Reading a nanobody interface on a MaoC-like dehydratase domain

The target was the N-terminal of MaoC-like dehydratase domain-containing protein from unclassified Elusimicrobiota, possibly just one domain of it: MTVLTPAQVLAMIPQQRPMRFIEDILEIDEEHIIGTYVWKPEDCAGYSAAGLVVPPFKLIEMSAQVGSVAWCIYQMSLRIPVEEVSQLIGFFTQLEQGVFVHPVRAGETVACQGTFDGEGYFRTNKILSRVEMQVMGGPHDGLAVFSGLISGVWVPKTRSRPRAR

The starting binder was a 120-residue nanobody: QVQLQESGGGLVQPGGSLRLSCTASESKGRIFLTGWYRQISGKERELVARINPGSGYTDYSDSVKGRFTITRDNTKNTVYLQMNSLKRGDTAVYYCNAGLARNRQLYSIWGQGTQVTVSS

Computed backbone of the complex, before any changes:
């Protein structure tokens, strides 16, 4: 088994533009992850009249990409060969205790931290992470954006044995 | 504590140039998303320019695009803002901002500010 670097984890994340909402992984280990994304005007298109507010759904998707997708790739790579990790596909399964606090505007940076605080865990192919997002920099520096419990499950892209007749 | 030291501000005529620098006082931890904000008197701080160290992404406010350039020297923990074709409307206090990730904690750090004045 190989310990993946932040760059290697980022390269394995399947989501692409326009649905990629993680640009950097600042820290990643077995107990936490910190990922960041700078929100852009095109991310806000079609949601508000001014095109300046990030749709809440995209904030949830960022939290899933950080706390479920990226972090789960890392966790699995510690336990199985990276080639086998690349043959899995993930499903977003649950959002619990989701709270939106401050809206995010185009141009703002958001940091998302995932931990196992409280009810979180990783087991085999499932992750439940506590995610907390905050604005970094600008006039809204340090303001809470979103928090919740995000879960995902990873399964083989193909069956492990032939389908019965 | 990590501190950001700005330098390079001053008085300049319209059309002139200045180069700001921002140096982090500590090398431990990961410093990220370093940039410049400015506060024009009576207004909120607004983004001028910043650089994302992971992706190399740069971001500029519309009012400075084509005139200002942000660059980074990772060996010195320093970010530079080259300001060309300065206008009276660029008069402001310029603040450096950075994020720091260290020991599983995330910090937002601001410099003390440096005055840029554009007047004839």
């Amino acid at each position: 088994m190989t310990v993946l670097t932040p760059a290697q984890v980022l390269a394995m994340i399947p989501q692409q533009r326009p649905m990629r909402f993680i640009e950097d992984i600042l820290e990643i280990d077995e107990e936490h992850i910190i990922g960041t994304y700078v929100w852009k005007p095109e991310d806000c298109a079609g949601y508000s009249a001014a095109g300046l507010v990030v749709p809440p759904f995209k904030l949830i998707e960022m939290s899933a990409q950080v706390g479920s997708v990226a972090w789960c790739i890392y966790q699995m790579s510690l336990r199985i060969p990276v080639e086998e990790v690349s043959q899995l596909i993930g499903f977003f399964t649950q959002l619990e205790q989701g709270v939106f606090v401050h809206p995010v505007r185009a141009g703002e940076t958001v940091a998302c931290q995932g931990t196992f605080d409280g009810e979180g865990y990783f087991r085999t192919n499932k992750i439940l992470s506590r995610v907390e997002m905050q604005v970094m920099g600008g006039p809204h520096d340090g303001l809470a954006v979103f928090s919740g419990l995000i879960s995902g499950v990873w399964v083989p892209k193909t069956r492990s044995r032939p389908r019965a007749r | 504590q990590v501190q950001l030291q700005e330098s390079g501000g001053g008085l300049v005529q319209p059309g002139g140039s200045l180069r700001l620098s921002c140096t982090a006082s500590e090398s431990k931890g990961r410093i990220f998303l370093t940039g410049w904000y400015r506060q024009i008197s009576g207004k909120e701080r607004e983004l001028v320019a910043r650089i994302n160290p992971g992706s190399g992404y740069t971001d500029y406010s519309d009012s400075v695009k084509g005139r200002f350039t942000i660059t980074r020297d990772n060996t010195k923990n320093t970010v530079y803002l080259q300001m060309n074709s300065l206008k009276r409307g660029d008069t402001a206090v310029y603040y450096c901002n950075a994020g720091l990730a260290r020991n599983r904690q995330l910090y937002s750090i601001w410099g003390q500010g440096t005055q840029v004045t554009v007047s004839s």

The site lay mostly on the target's strands and neighboring loops. One side was acidic, with E23, D24, E27, D29 and E31 close together in sequence. Beside these sat the target's hydrophobic L26, I34 and M136, and a loop running through G137, G138 and P139 to D141. The nanobody met this surface with all three CDRs and some of its framework. Residues are numbered sequentially along each chain, without an antibody numbering scheme.

Nothing here was measured: the structures and the changes in binding all came from computation. Each variant was built on the best design so far, the incumbent, and compared with it.

1. L33P/R50E was computed to be strongly unfavorable. In the starting binder, L33 of CDR1 rested against the target's T109, and R50 of CDR2 donated a hydrogen bond to the backbone of the target's G107. The variant could not be placed reliably on the target. Glutamate cannot donate that bond and would bring negative charge near the target's E108, while proline removes a backbone NH and may distort the strand leaving CDR1. Either could explain the result, and the starting design stayed.

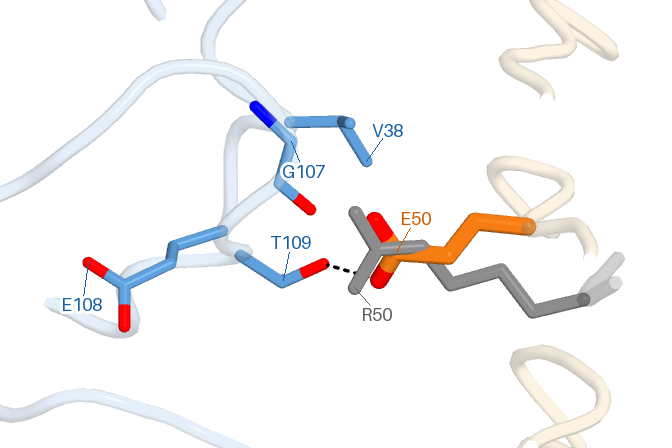
R50E beside the target's V38, G107, E108 and T109, with the old side chain in gray, the new one in orange and target residues in blue. Here and below, any dashes link polar atoms that lie close in one sampled model; the discussion ignores those that don't recur across predictions.

2. For R30Y/R104I, the computed effect was very unfavorable. The binder's R30, in CDR1, had formed a salt bridge with the target's D24 and leaned on L26. Its R104, in CDR3, had paired with the target's D29 and E31, lain against E31 and H32, and made a backbone hydrogen bond to E27. No dependable binding mode emerged for the variant, which was dropped. Removing both positive charges from an acidic surface is a plausible cause, though the blame cannot be divided between them.

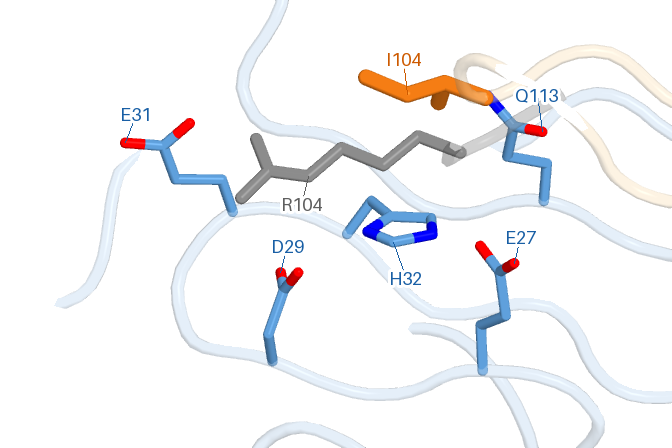
R104I near the target's E27, D29, E31, H32 and Q113, with the variant laid onto the earlier design's pose.

3. S108A, in CDR3, was computed to be unfavorable. The serine had hydrogen-bonded to the target's D141, and with alanine the binder's position became uncertain. The two side chains differ only by a hydroxyl, which suggests that a small polar group was useful beside this aspartate. The serine was kept.

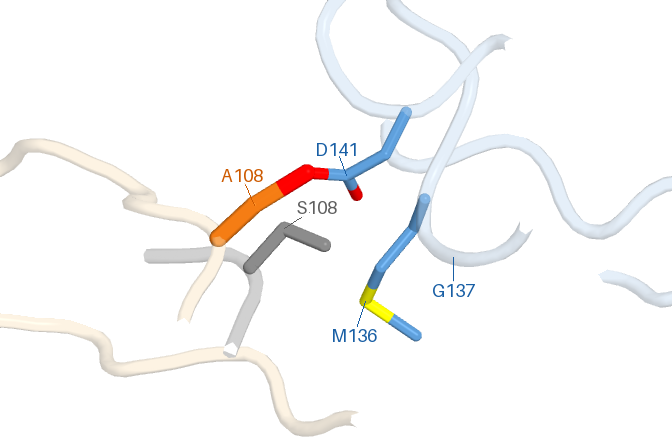
S108A and the target's M136, G137 and D141.

4. Y57Q was computed to be roughly neutral. The CDR2 tyrosine had lain against the target's K40, whereas glutamine only grazed E23. Elsewhere the binder's R104 gained a backbone hydrogen bond to the target's Q113, but R30 lost its salt bridge to the target's D24, and the binder's F32 and L33 came away from T36 and T109, respectively. The interface apparently could rearrange at little net cost. With no gain, the incumbent remained.

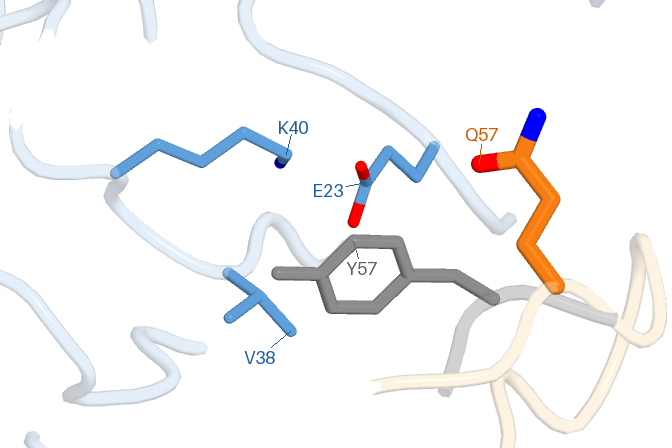
Y57Q with the target's E23, V38 and K40.

5. The CDR2 pair N52D/G54K was computed to be favorable. The binder's G54 had hardly reached the target's D24, but lysine lay against it, bringing a positive charge to the acidic patch. Position 52 looked less comfortable, since asparagine's hydrogen bond to the target's E23 gave way to an aspartate close to that same negative charge. The binder's S108 also settled against the target's D141. The lysine is the more obvious chemical explanation, but neither substitution was tested alone. Both were carried forward in the new incumbent.

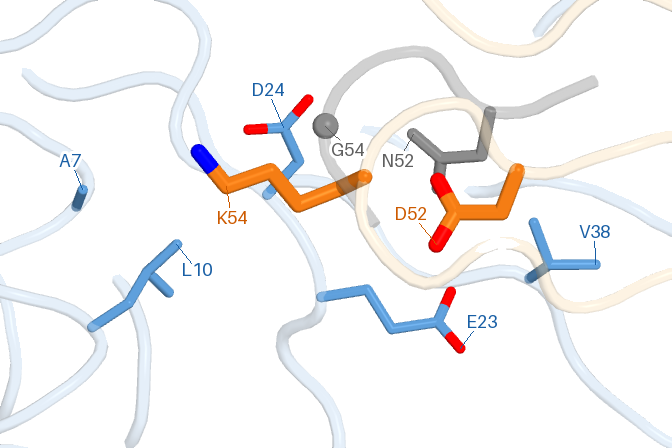
N52D/G54K among the target's A7, L10, E23, D24 and V38.

6. With R102Y, the computed change was unfavorable. This CDR3 position merely brushed the target's E27, whether it held arginine or tyrosine, and the binder's R50 even gained contact with the target's E108 and a hydrogen bond to T109. The contacts therefore do not explain the decline. Arginine may have offered a longer-range attraction to the acidic surface, and it was retained.

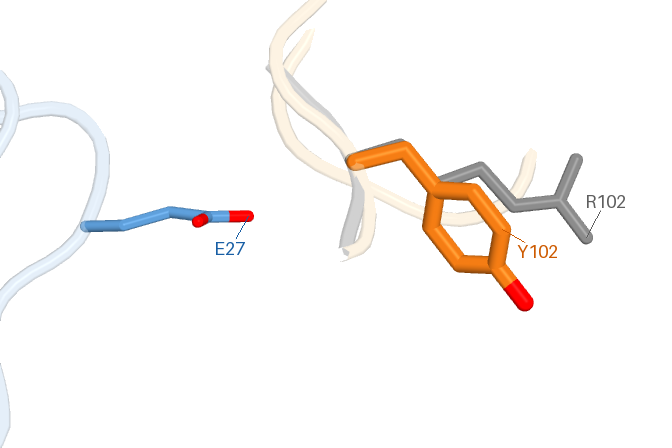
R102Y next to the target's E27.

7. A101M/L106I, both in CDR3, was computed to be unfavorable. Methionine kept the alanine's contacts with the target's L26 and E27 and extended to I34. Isoleucine held on to the target's I34 and M136 but lost A111 and Q134, which leucine had also reached. The binder's N103 and R104 both lost backbone hydrogen bonds to the target's E27, and S108 lost its snug fit against D141. In CDR2, D52 now sat near the like-charged D24 of the target, while R30 of CDR1 gained a hydrogen bond to the L26 backbone. Extra bulk at 101 or branching closer to the backbone at 106 may have nudged CDR3 out of position. Neither was kept.

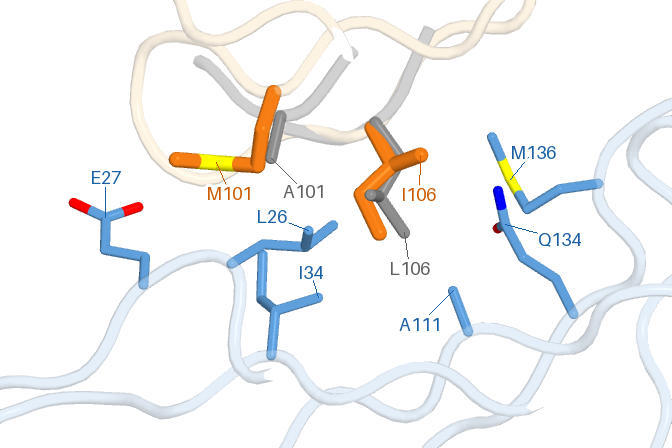
A101M/L106I against the target's L26, E27, I34, A111, Q134 and M136.

8. S55H was computed to be highly unfavorable. The CDR2 serine had made only glancing contact with the target's E23, yet the histidine variant had no trustworthy placement. So slight a contact hardly accounts for the loss. The ring may have been too large for the space, or may have disturbed the tight CDR2 turn. The incumbent was unchanged.

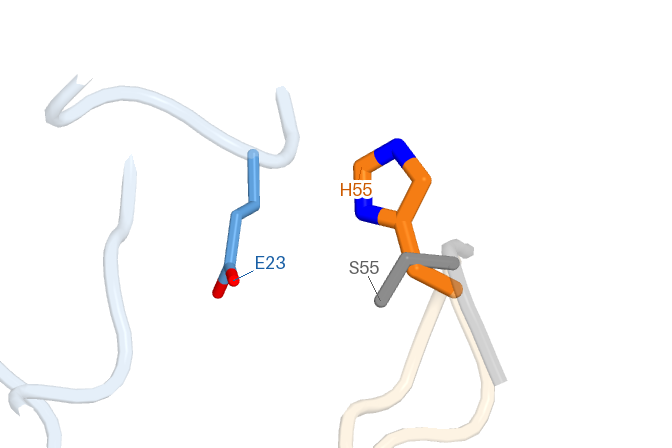
S55H beside the target's E23.

9. The computed outcome of R102Y/R104G was unfavorable. The binder's Y102 made a backbone hydrogen bond to the target's E27, G104 made backbone bonds to E27 and Q113, and R50 gained a bond to the target's T109. Gone were R104's salt bridges to the target's D29 and E31 and its contact with H32. Main-chain bonding thus survived without either arginine, but it apparently did not make up for them. Because R102Y had already fared worse alone, the decline cannot be pinned on R104G. The variant was set aside.

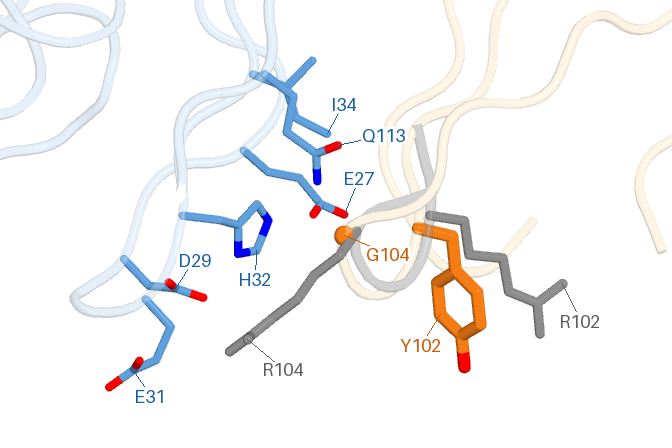
R102Y/R104G with the target's E27, D29, E31, H32, I34 and Q113.

10. K54H/Y57W, in CDR2, was computed to be unfavorable by a wide margin. The incumbent's K54 had rested on the target's D24 and its Y57 on K40, but the variant's position could not be established. Histidine is shorter than lysine and mostly uncharged at neutral pH, so it is probably a poorer partner for aspartate. Position 57 had accepted the smaller glutamine, but tryptophan may have crowded it. Both substitutions were discarded.

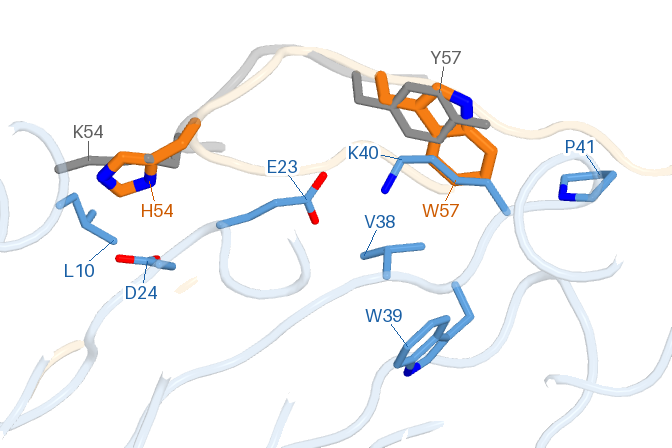
K54H/Y57W near the target's E23, D24, V38, W39, K40 and P41.

11. Next came R102K/L106V, which was computed to be strongly unfavorable. The binder's R102 had been in light contact with the target's E27, while L106 had nestled among I34, A111, Q134 and M136. The variant gave no convincing complex and was not adopted. Lysine preserves the charge at 102, so suspicion falls more on valine, which is shorter than leucine and branches early, as isoleucine does. That remains an inference, since the two changed together.

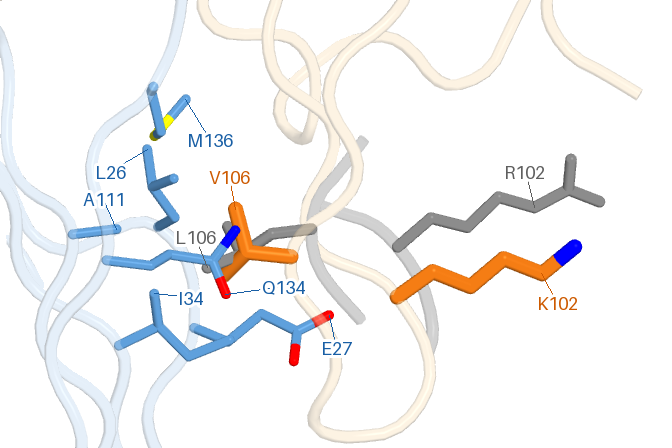
R102K/L106V with the target's L26, E27, I34, A111, Q134 and M136.

12. P53L/Q105S was computed to be strongly favorable. Position 53 in CDR2 had no stable contact with the target before or after, and position 105 in CDR3 went from none to just skimming the target's I34. The other changes lay farther off: the binder's L33 met the target's M136, R50 met E108 and D59 met G107, while S108 lost its hydrogen bond to the target's D141. Direct contacts by the new residues do not explain so large a gain. Releasing proline's backbone constraint or shrinking residue 105 may have let the loops seat better. The pair went forward together as the incumbent.

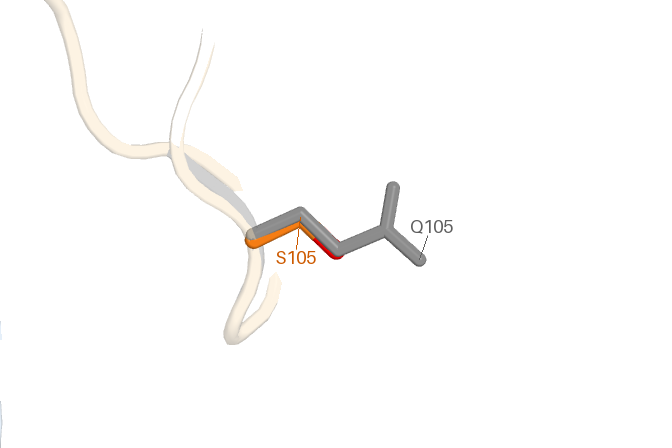
Q105S, with no target residue close enough to be drawn.

13. For K54L/S108D, the effect was computed to be very unfavorable. In the incumbent, K54 now formed a salt bridge with the target's D24 as well as lying against it, and S108 sat against the target's D141. No reliable arrangement was found for the variant. Leucine cannot pair with a carboxylate, and aspartate at 108 would face another aspartate, so either substitution could have spoiled the charge match. The incumbent stood.

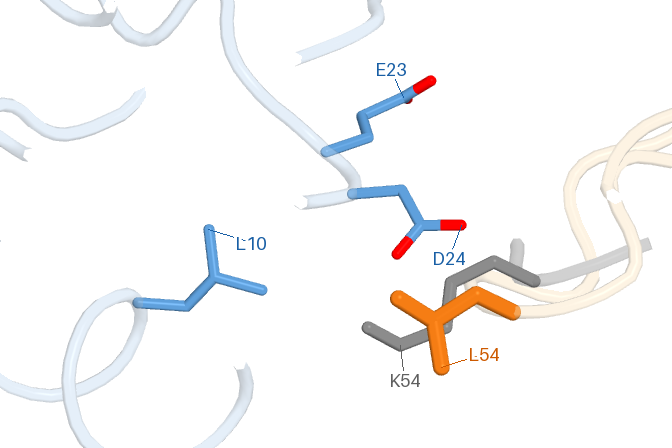
K54L beside the target's L10, E23 and D24.

14. S55N/L106N was computed to be sharply unfavorable. The binder's S55 had lightly touched the target's E23 and V38, and L106 had filled the space among I34, A111, Q134 and M136. The modelled variant did not settle on the target with any certainty. Asparagine resembles leucine in outline, but its polar amide is a poor match for that largely hydrophobic patch. At 55 it was, like histidine, larger than serine. Either could have mattered, and neither was carried forward.

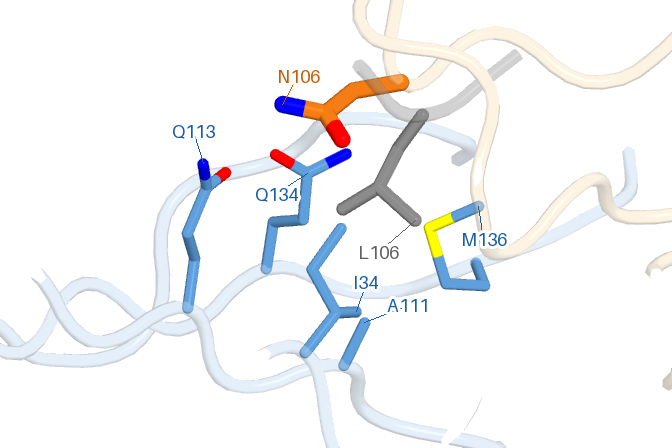
L106N among the target's I34, A111, Q113, Q134 and M136, with the variant laid onto the earlier design's pose.

15. G99A, in CDR3, was computed to be favorable. Glycine had made no lasting contact, whereas alanine lay against the target's M136, which the binder's L33 no longer touched. The binder's S55 also moved against the target's E23, and S108 regained its hydrogen bond to the target's D141 and added one through the backbone. The new methyl group probably filled a small gap beside the methionine and may also have stiffened the loop. This variant became the incumbent.

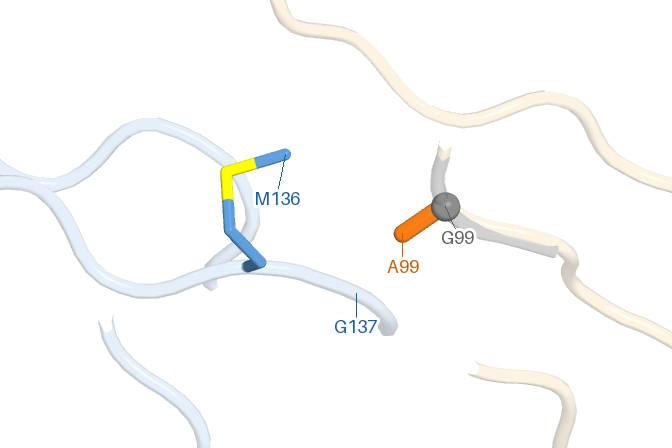
G99A next to the target's M136 and G137.

The best design overall carried N52D/P53L/G54K/G99A/Q105S. It was computed to be far more favorable than the start, and its interface was predicted with confidence: QVQLQESGGGLVQPGGSLRLSCTASESKGRIFLTGWYRQISGKERELVARIDLKSGYTDYSDSVKGRFTITRDNTKNTVYLQMNSLKRGDTAVYYCNAALARNRSLYSIWGQGTQVTVSS

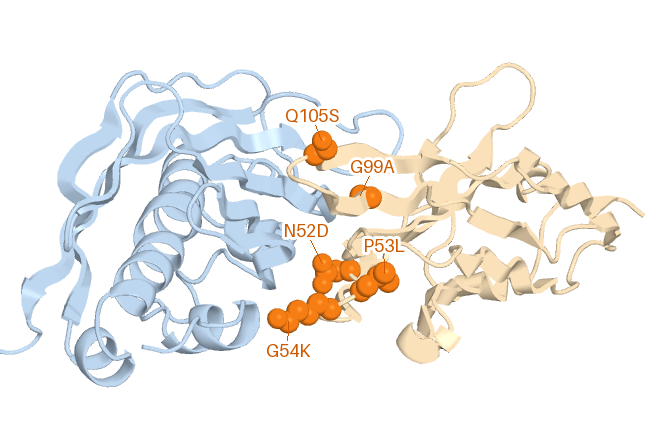
The whole final complex, with the target in pale blue, the binder in pale orange and the side chains that differ from the start as orange spheres.

Against this target, the predictions favor a binder that answers the acidic strip with positive charge. In the final model, the binder's R30 and K54 paired with the target's D24, and R104 with D29 and E31. The backbone of binder residues 102 to 104 hydrogen-bonded to the target's E27, and arginine was preferred to tyrosine at 102. The binder's D52 remained close to the target's E23, so its presence in the best design is no evidence that an acid belongs there.

The hydrophobic middle appeared to want a close fit. The binder's F32 covered the target's L26, T36, T109 and M136, while leucine at 106 reached I34, A111, Q134 and M136. Small alanines at binder positions 99 and 101 suited the target's M136 and L26, respectively. Around the edges, the binder's S108 offered a hydroxyl to the target's D141, although that bond came and went among the improved designs. The binder's R50 bonded to the target's G107 backbone, and its Y37, N97 and W110 met the loop from G137 to P139. Leucine at 53 with serine at 105 was strongly favored despite little direct contact.

The predictions argue against removing the binder's positive charges, enlarging S55, replacing S108 with alanine or an acid, and exchanging L106 for a beta-branched or polar residue. Only S55H, S108A and R102Y were unfavorable as single substitutions, so the other cautions rest on paired changes and are less certain.